Mutating a nanobody against a Patescibacteria nucleotidyltransferase

The target, a nucleotidyltransferase from the Patescibacteria group: MELSKTKKLLLDLRRATQRLEEALEAEPTQLHQDATIQRFEFTFELAWKLMRVMILDKGIEVFGPKNVIRRAAQVELINDPETWIEFLKARNLTTHVYDQPVAEEIYNQAKKFPEVVRELIERAEKEIE

The starting nanobody, numbered sequentially along its chain: QVQLVESGGGLAQAGGSLRLSCAASGRTSLIAFYAWFRQPPGKEREFVAAGRRRGDSTYYADSVKGRFTISRDNAKNTVYLQMNSLKPEDTAVYYCAAIVFDDDDDFTLKYYWGQGTQVTVSS

Here is the predicted structure of the unmutated complex.
Amino acid sequence: MELSKTKKLLLDLRRATQRLEEALEAEPTQLHQDATIQRFEFTFELAWKLMRVMILDKGIEVFGPKNVIRRAAQVELINDPETWIEFLKARNLTTHVYDQPVAEEIYNQAKKFPEVVRELIERAEKEIE
Amino acid sequence: QVQLVESGGGLAQAGGSLRLSCAASGRTSLIAFYAWFRQPPGKEREFVAAGRRRGDSTYYADSVKGRFTISRDNAKNTVYLQMNSLKPEDTAVYYCAAIVFDDDDDFTLKYYWGQGTQVTVSS
């Protein structure tokens, strides 16, 4: 069975969000922080790409995660684009994770991310239904 | 763009102290983090300490934690590294860095670097 691109991204985002939540509930260790950061990065990629596809389904083409986030707020897929911009900044830090101090900054943002992603998932599900 | 100038390096004895300074100029309001890196002789550059320009968050490499303290004076656009209990392995060229999220490039990181200041710790 083939799912639409939007439905596939939504399913993947739900799974990634759950895995990120599970990683955040475990006791933090150096290895756990590294795995949590990787899950945060992956979850963030799925989230902004889901927003991009849903915006395109409305006939609007935007490029890059900054512009996708801002348009997603305009079309009410998300409430707070400035919070999502902070997550984008954290995702960009992941390409420079060479030691624990950068990992801690990213981890602190990752702790806030699931609640906000769950809001996006709920709105996306309502639009598809 | 941001310019950075380090000062305060020099010779120290093991167990001694030095204080490095880094004066920032240009578009300093764009700086998200100040950081110190060092390059020991014959080794690659390594992270030492970082702090947010706005806020109280600071971060340290394990090798310097408890001995070094990063601080800043935003009125003077200056960041400091207080180095206590110096060891010979702290011998390196120390670089100040400013980290900016580039709004025009999806907030990707840009690094601005000073020229470096030599710290030598004798045994």
């Amino acid at each position: 069975m083939e799912l639409s691109k939007t439905k596939k991204l939504l399913l993947d985002l739900r799974r990634a969000t759950q895995r990120l939540e599970e990683a955040l509930e475990a006791e933090p260790t150096q290895l756990h922080q590294d795995a949590t950061i990787q899950r945060f990065e992956f979850t963030f990629e799925l989230a902004w790409k889901l927003m991009r596809v849903m915006i395109l389904d409305k006939g609007i083409e935007v490029f890059g995660p900054k512009n996708v986030i801002r348009r997603a707020a305009q079309v009410e897929l998300i409430n707070d684009p400035e919070t999502w911009i902070e997550f984008l900044k954290a995702r960009n830090l992941t390409t420079h994770v060479y030691d624990q101090p950068v990992a801690e900054e990213i981890y602190n943002q990752a702790k806030k991310f699931p609640e906000v992603v769950r809001e996006l998932i709920e709105r996306a599900e309502k639009e598809i239904e | 763009q941001v310019q950075l100038v380090e000062s305060g390096g020099g010779l120290a004895q093991a167990g001694g102290s030095l204080r490095l300074s880094c004066a920032a100029s240009g578009r300093t309001s764009l700086i998200a983090f100040y950081a110190w890196f060092r390059q020991p002789p014959g080794k690659e550059r390594e992270f030492v300490a970082a702090g947010r320009r706005r806020g109280d968050s600071t971060y340290y490499a394990d090798s310097v934690k408890g001995r070094f303290t990063i601080s800043r004076d935003n009125a003077k656009n200056t960041v400091y590294l207080q180095m206590n209990s110096l060891k010979p392995e702290d011998t390196a060229v120390y670089y100040c860095a400013a980290i900016v999220f580039d709004d025009d490039d999806d907030f990707t990181l840009k690094y601005y670097w000073g020229q470096g200041t030599q710290v030598t710790v004798s045994s």

All structures and effects on binding described here are computed predictions, not measurements.

What does D104N/Y111K do to the starting nanobody, our first template? Predicted affinity decreases sharply. In the template, binder Asp104 just grazes target Lys66, and binder Tyr111 grazes target His96. The mutant cannot be placed reliably on the target, and such light contacts do not readily explain so large a loss.

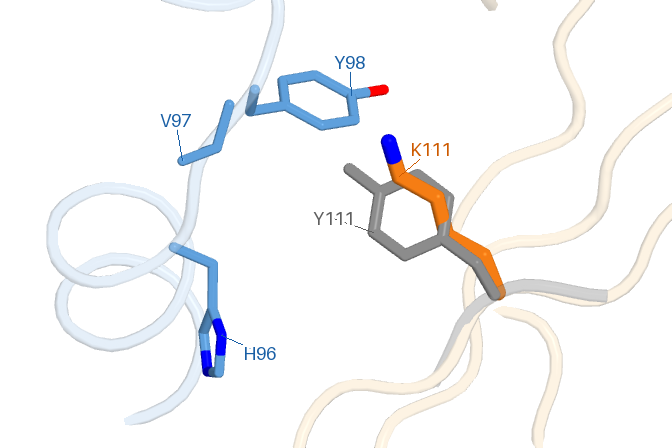
Y111K near target His96, Val97 and Tyr98, with the old side chain gray, the new one orange and target residues blue. Throughout, dashed lines are the polar contacts of just the one model drawn; some don't hold up in repeat predictions, and the text doesn't count them.

How does F101R/Y111F fare? Predicted binding is greatly reduced. Phe101, in the binder's CDR3 loop, normally rests against target Lys89 and Leu93. Arginine would bring positive charge beside that lysine, but the new contacts are uncertain and neither mutation can be blamed alone.

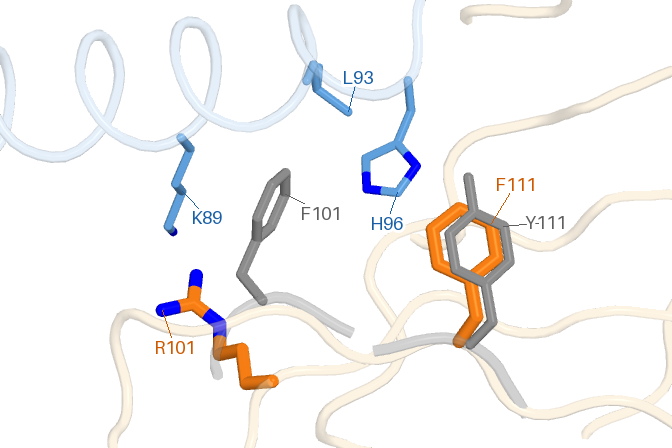
F101R/Y111F laid onto the template's pose, with target Lys89, Leu93 and His96.

What follows from Y59K/L109W? The pair is predicted to diminish binding severely, leaving no dependable pose. Binder Tyr59 lies against target Pro101, Glu104 and Glu105 and hydrogen-bonds to the last, while binder Leu109 meets target Leu93 and His96. Lysine may miss the ring's packing, or tryptophan may be too bulky.

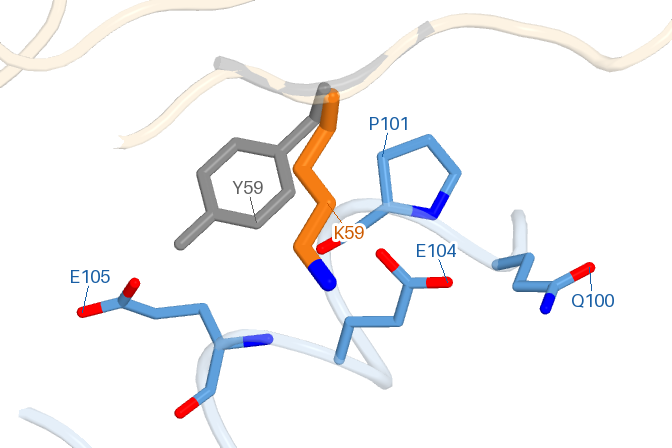
Y59K overlaid on the template's pose, near target Pro101, Glu104 and Glu105.

Does D103N make a difference? Predicted binding is essentially unchanged, and the template stays. Binder Asp103 forms a salt bridge and a backbone hydrogen bond with target Lys66. Asparagine keeps only the hydrogen bond, which suggests that the charge contributes little here.

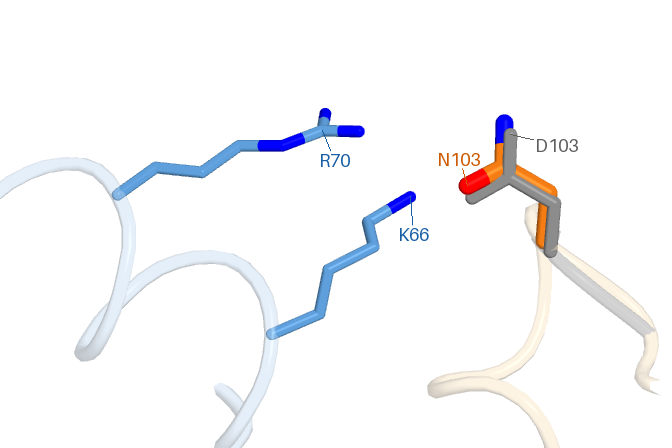
D103N beside target Lys66 and Arg70.

What happens with F101D? Predicted affinity decreases steeply, and the binding arrangement becomes uncertain. The binder's phenyl ring offers a nonpolar face to target Leu93 and Lys89. Aspartate might seem a partner for the lysine, but this spot probably needs hydrophobic cover more than an opposite charge.

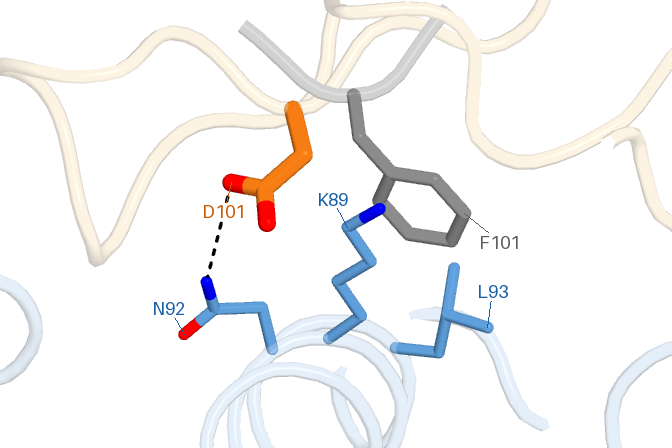
F101D with target Lys89, Asn92 and Leu93.

And F101I/D103E? Predicted binding is much reduced, with no trustworthy new contacts. Branched isoleucine may fit target Lys89 and Leu93 less well than a flat ring does, or the longer glutamate may disturb the link to target Lys66. This design cannot separate the two.

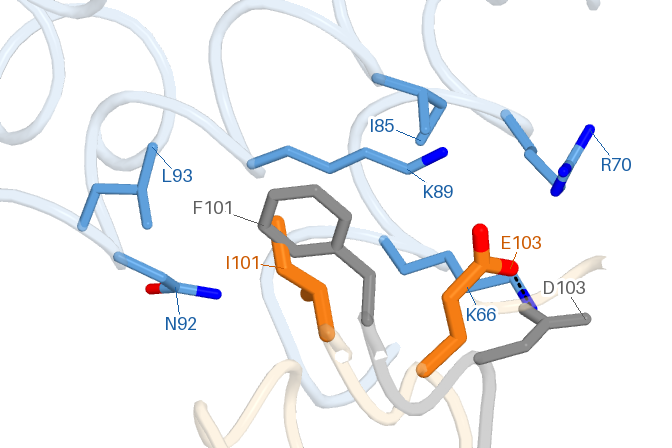
F101I/D103E among target Lys66, Lys89 and Leu93.

What is the effect of F107G? It is predicted to diminish binding greatly. Binder Phe107 nestles among target Lys66, Ile85, Leu88 and Lys89, and its backbone hydrogen-bonds to target Asn92. Glycine removes the side chain and probably loosens the loop, which could explain why no clear pose emerges.

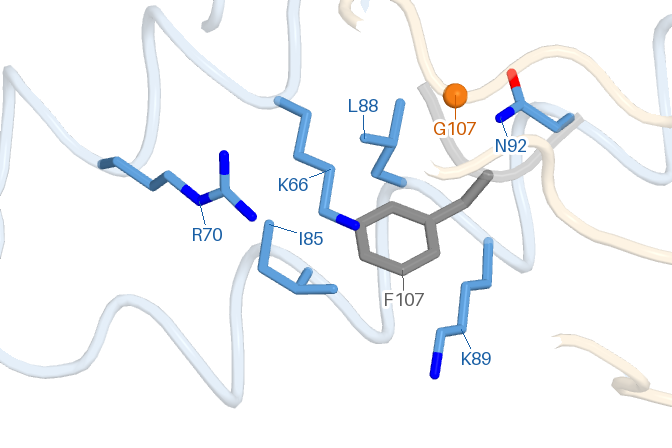
F107G amid target Lys66, Ile85, Leu88 and Lys89.

How does L109Y compare with the template? Predicted affinity decreases, though less drastically than in the earlier losses. Binder Leu109 sits against target Leu93 and His96. Tyrosine's placement is unresolved, but its larger ring and polar tip may suit that space poorly.

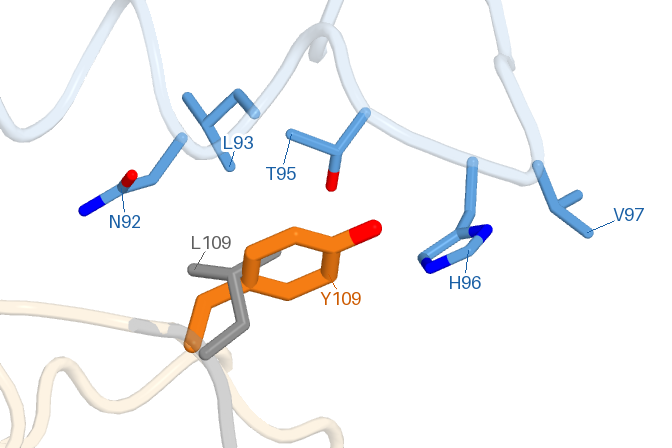
L109Y near target Asn92, Leu93 and His96.

What comes of D103T/D106Q? Predicted binding is strongly reduced, and the pose is in doubt. Binder Asp106 touches target Gly64 and Pro65, hydrogen-bonds to the backbone of target Lys66, and uses its own backbone to bond to target Asn92. Glutamine may upset this close fit, although threonine could also disturb binder position 103's bonds to that lysine.

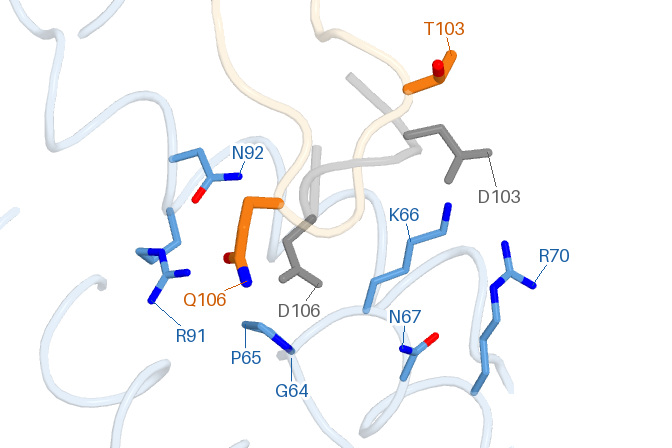
D103T/D106Q with target Gly64, Pro65, Lys66 and Asn92.

What about F101E? Predicted affinity decreases heavily, with no reliable placement of the nanobody. Glutamate reaches farther than aspartate, yet it apparently cannot replace the ring's nonpolar contact with target Lys89 and Leu93 either.

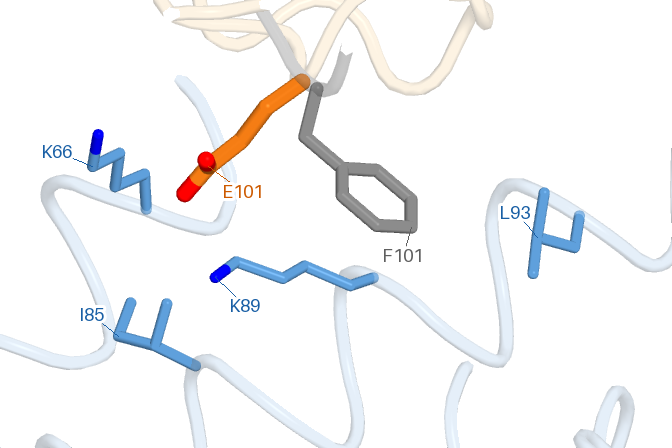
F101E beside target Lys89 and Leu93.

Where does F107N lead? Predicted binding is far below the template's. The new contacts cannot be assigned, but a small polar amide is probably a poor substitute for phenylalanine beside target Ile85 and Leu88. Together with the glycine result, this points to a need for hydrophobic bulk.

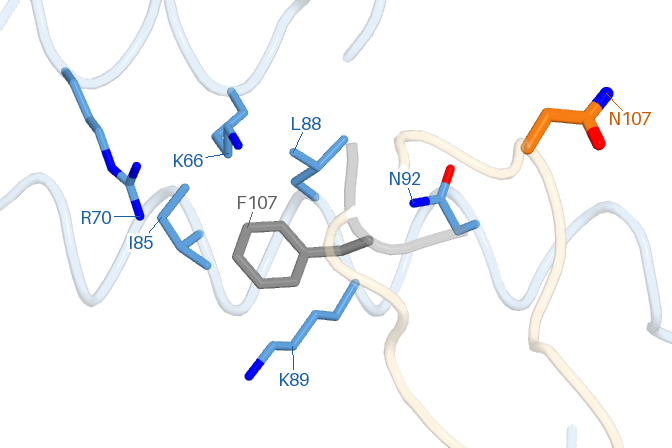
F107N laid onto the template's pose, near target Ile85, Leu88 and Lys89.

How does the nanobody respond to R52N/D106I? Predicted affinity decreases sharply, and no convincing pose remains. Asparagine cannot keep binder Arg52's salt bridge to target Glu105, and isoleucine's side chain cannot hydrogen-bond to the backbone of target Lys66 as aspartate does. Either loss could matter.

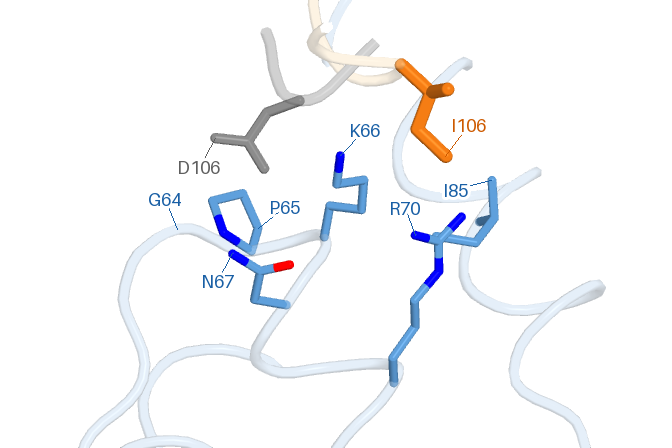
D106I overlaid on the template's pose, by target Gly64, Pro65 and Lys66.

What does D104L/L109K bring? It is predicted to diminish binding severely, leaving the contacts undefined. Binder Asp104 only brushes target Lys66, so a charged lysine replacing leucine against target Leu93 and His96 is a plausible cause. Still, both designs that replace binder Asp104 fare badly, so it may matter too.

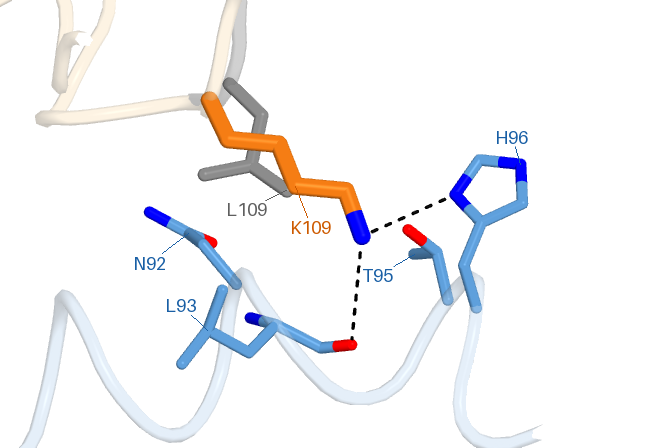
L109K with target Asn92, Leu93 and His96.

How does F101M/D106L turn out? Predicted binding is greatly reduced, and the nanobody's position on the target is unclear. Methionine is nonpolar but lacks the flat ring that covers target Lys89 and Leu93, while leucine cannot keep aspartate's hydrogen bond to the backbone of target Lys66. One or both may account for the drop.

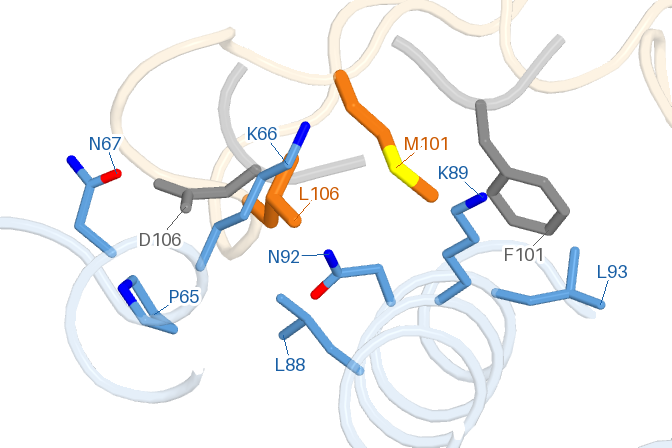
F101M/D106L among target Lys66, Lys89, Asn92 and Leu93.

What does A32Y do in CDR1? Predicted binding is improved, and this design becomes the template. Binder Ala32 has no steady target contact, whereas tyrosine reaches target Lys89, Leu93 and Glu105 and hydrogen-bonds to the glutamate. It seems to fill unused space with a ring for packing and a hydroxyl for the acid. Elsewhere, binder Phe33 and Ala50 gain contact with target Pro101, and binder Phe47 with target Gln100, while binder Asp106 loses touch with target Pro65.

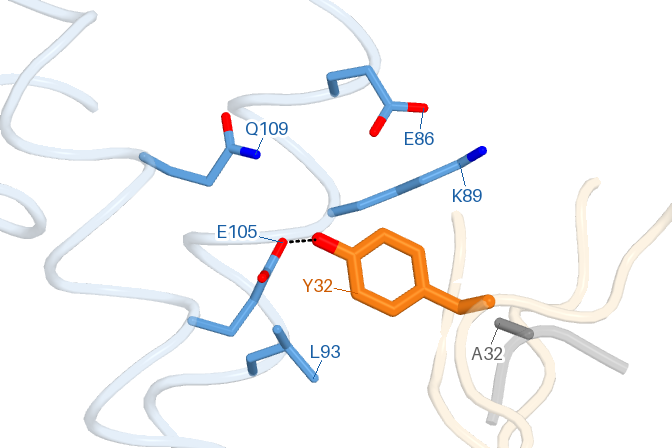
A32Y with target Lys89, Leu93 and Glu105.

What happens with F107L? Predicted affinity increases, so the template now carries A32Y/F107L. Leucine keeps the packing against target Lys66 and Leu88 and the backbone hydrogen bond to target Asn92, but has less contact than phenylalanine with target Ile85 and Lys89. Binder Asp103 and Asp106 also lose hydrogen bonds to target Lys66. These contacts do not explain the gain, though the position evidently does not require an aromatic ring.

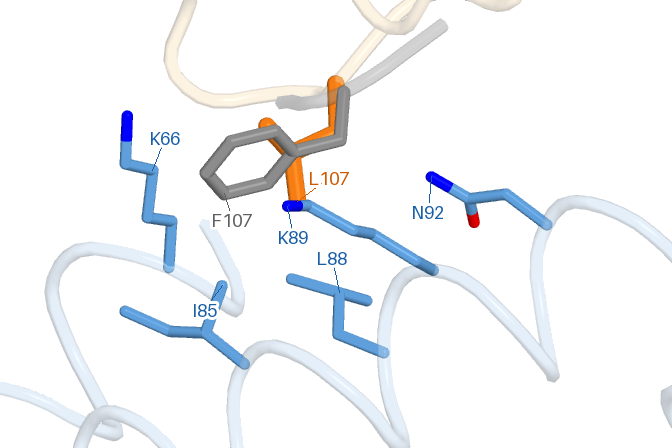
F107L amid target Lys66, Ile85, Leu88, Lys89 and Asn92.

What is the effect of F33L/L109P? The pair is predicted to boost binding, and both mutations join the template. Binder Phe33 rests against target Glu105, whereas leucine merely skims target Pro101. Binder Pro109 keeps its predecessor's contacts with target Leu93 and His96 and adds target Asn92. Binder Ser57 gains a hydrogen bond to target Asn108, binder Ile99 meets target Leu93, and binder Tyr111 settles against target His96, while binder Tyr59 loses contact with target Pro101. A compact, rigid proline may help seat CDR3 against the helix, but neither mutation is tested alone.

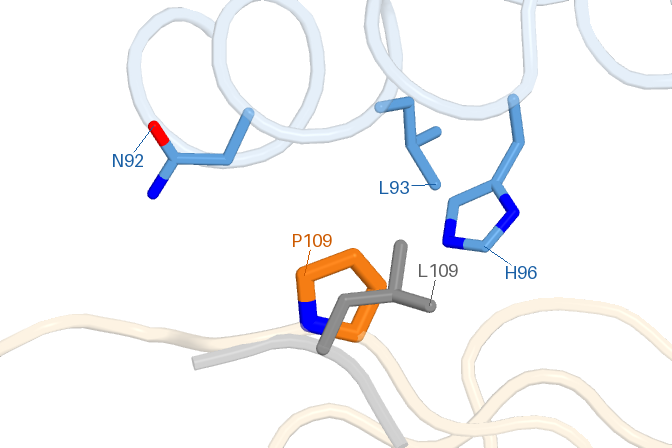
L109P beside target Asn92, Leu93 and His96.

What does the reversion L107F do in this setting? Predicted binding is about unchanged, so the template keeps leucine. Both side chains touch target Lys66, Leu88 and Lys89 here, and the backbone bond to target Asn92 persists. Phenylalanine adds target Ile85, and binder Asp103 gains a backbone hydrogen bond to target Lys66 and a salt bridge with target Arg70. The extra contacts bring no clear benefit, and leucine's earlier advantage may depend on the surrounding residues.

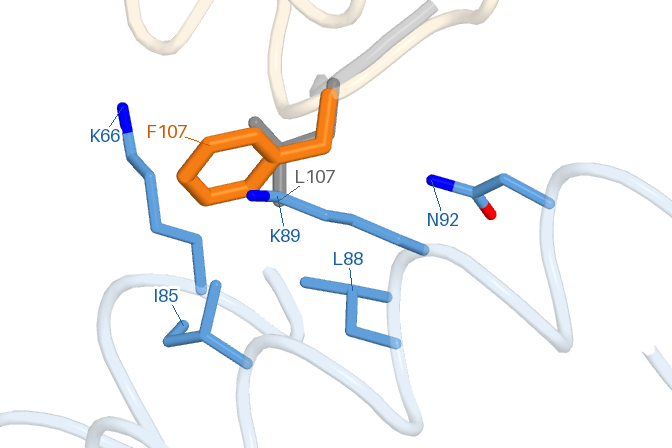
L107F with target Lys66, Ile85, Leu88, Lys89 and Asn92.

The best design overall is A32Y/F33L/F107L/L109P. Its predicted binding is greatly improved over the start, and its interface is modelled with moderate confidence.

The final sequence: QVQLVESGGGLAQAGGSLRLSCAASGRTSLIYLYAWFRQPPGKEREFVAAGRRRGDSTYYADSVKGRFTISRDNAKNTVYLQMNSLKPEDTAVYYCAAIVFDDDDDLTPKYYWGQGTQVTVSS

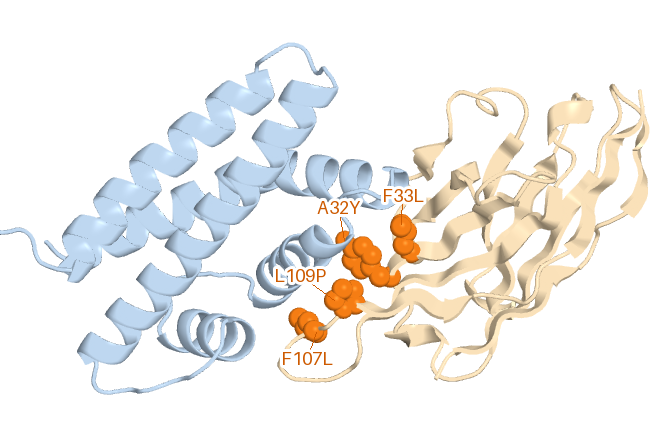
The final complex, with the target pale blue, the binder pale orange and the side chains of A32Y/F33L/F107L/L109P as orange spheres.

The predictions favor a binder that covers the target helix around Leu88, Lys89, Leu93 and His96 with nonpolar side chains. That means phenylalanine at binder position 101, leucine or phenylalanine at 107, and a compact residue at 109, where proline does well in company with binder Leu33. They also favor tyrosine at binder position 32, linking this patch to target Glu105. The best design keeps binder Arg52 and Tyr59 as further partners for that glutamate, along with binder Asp104, Asp106 and Tyr111, although these five are only ever replaced in double mutants. Backbone hydrogen bonds from binder positions 106 and 107 to target Asn92 remain too, while the charge at binder position 103 appears dispensable. On the binder, the predictions argue against acids at 101, glycine or asparagine at 107, and a large ring such as tyrosine's at 109.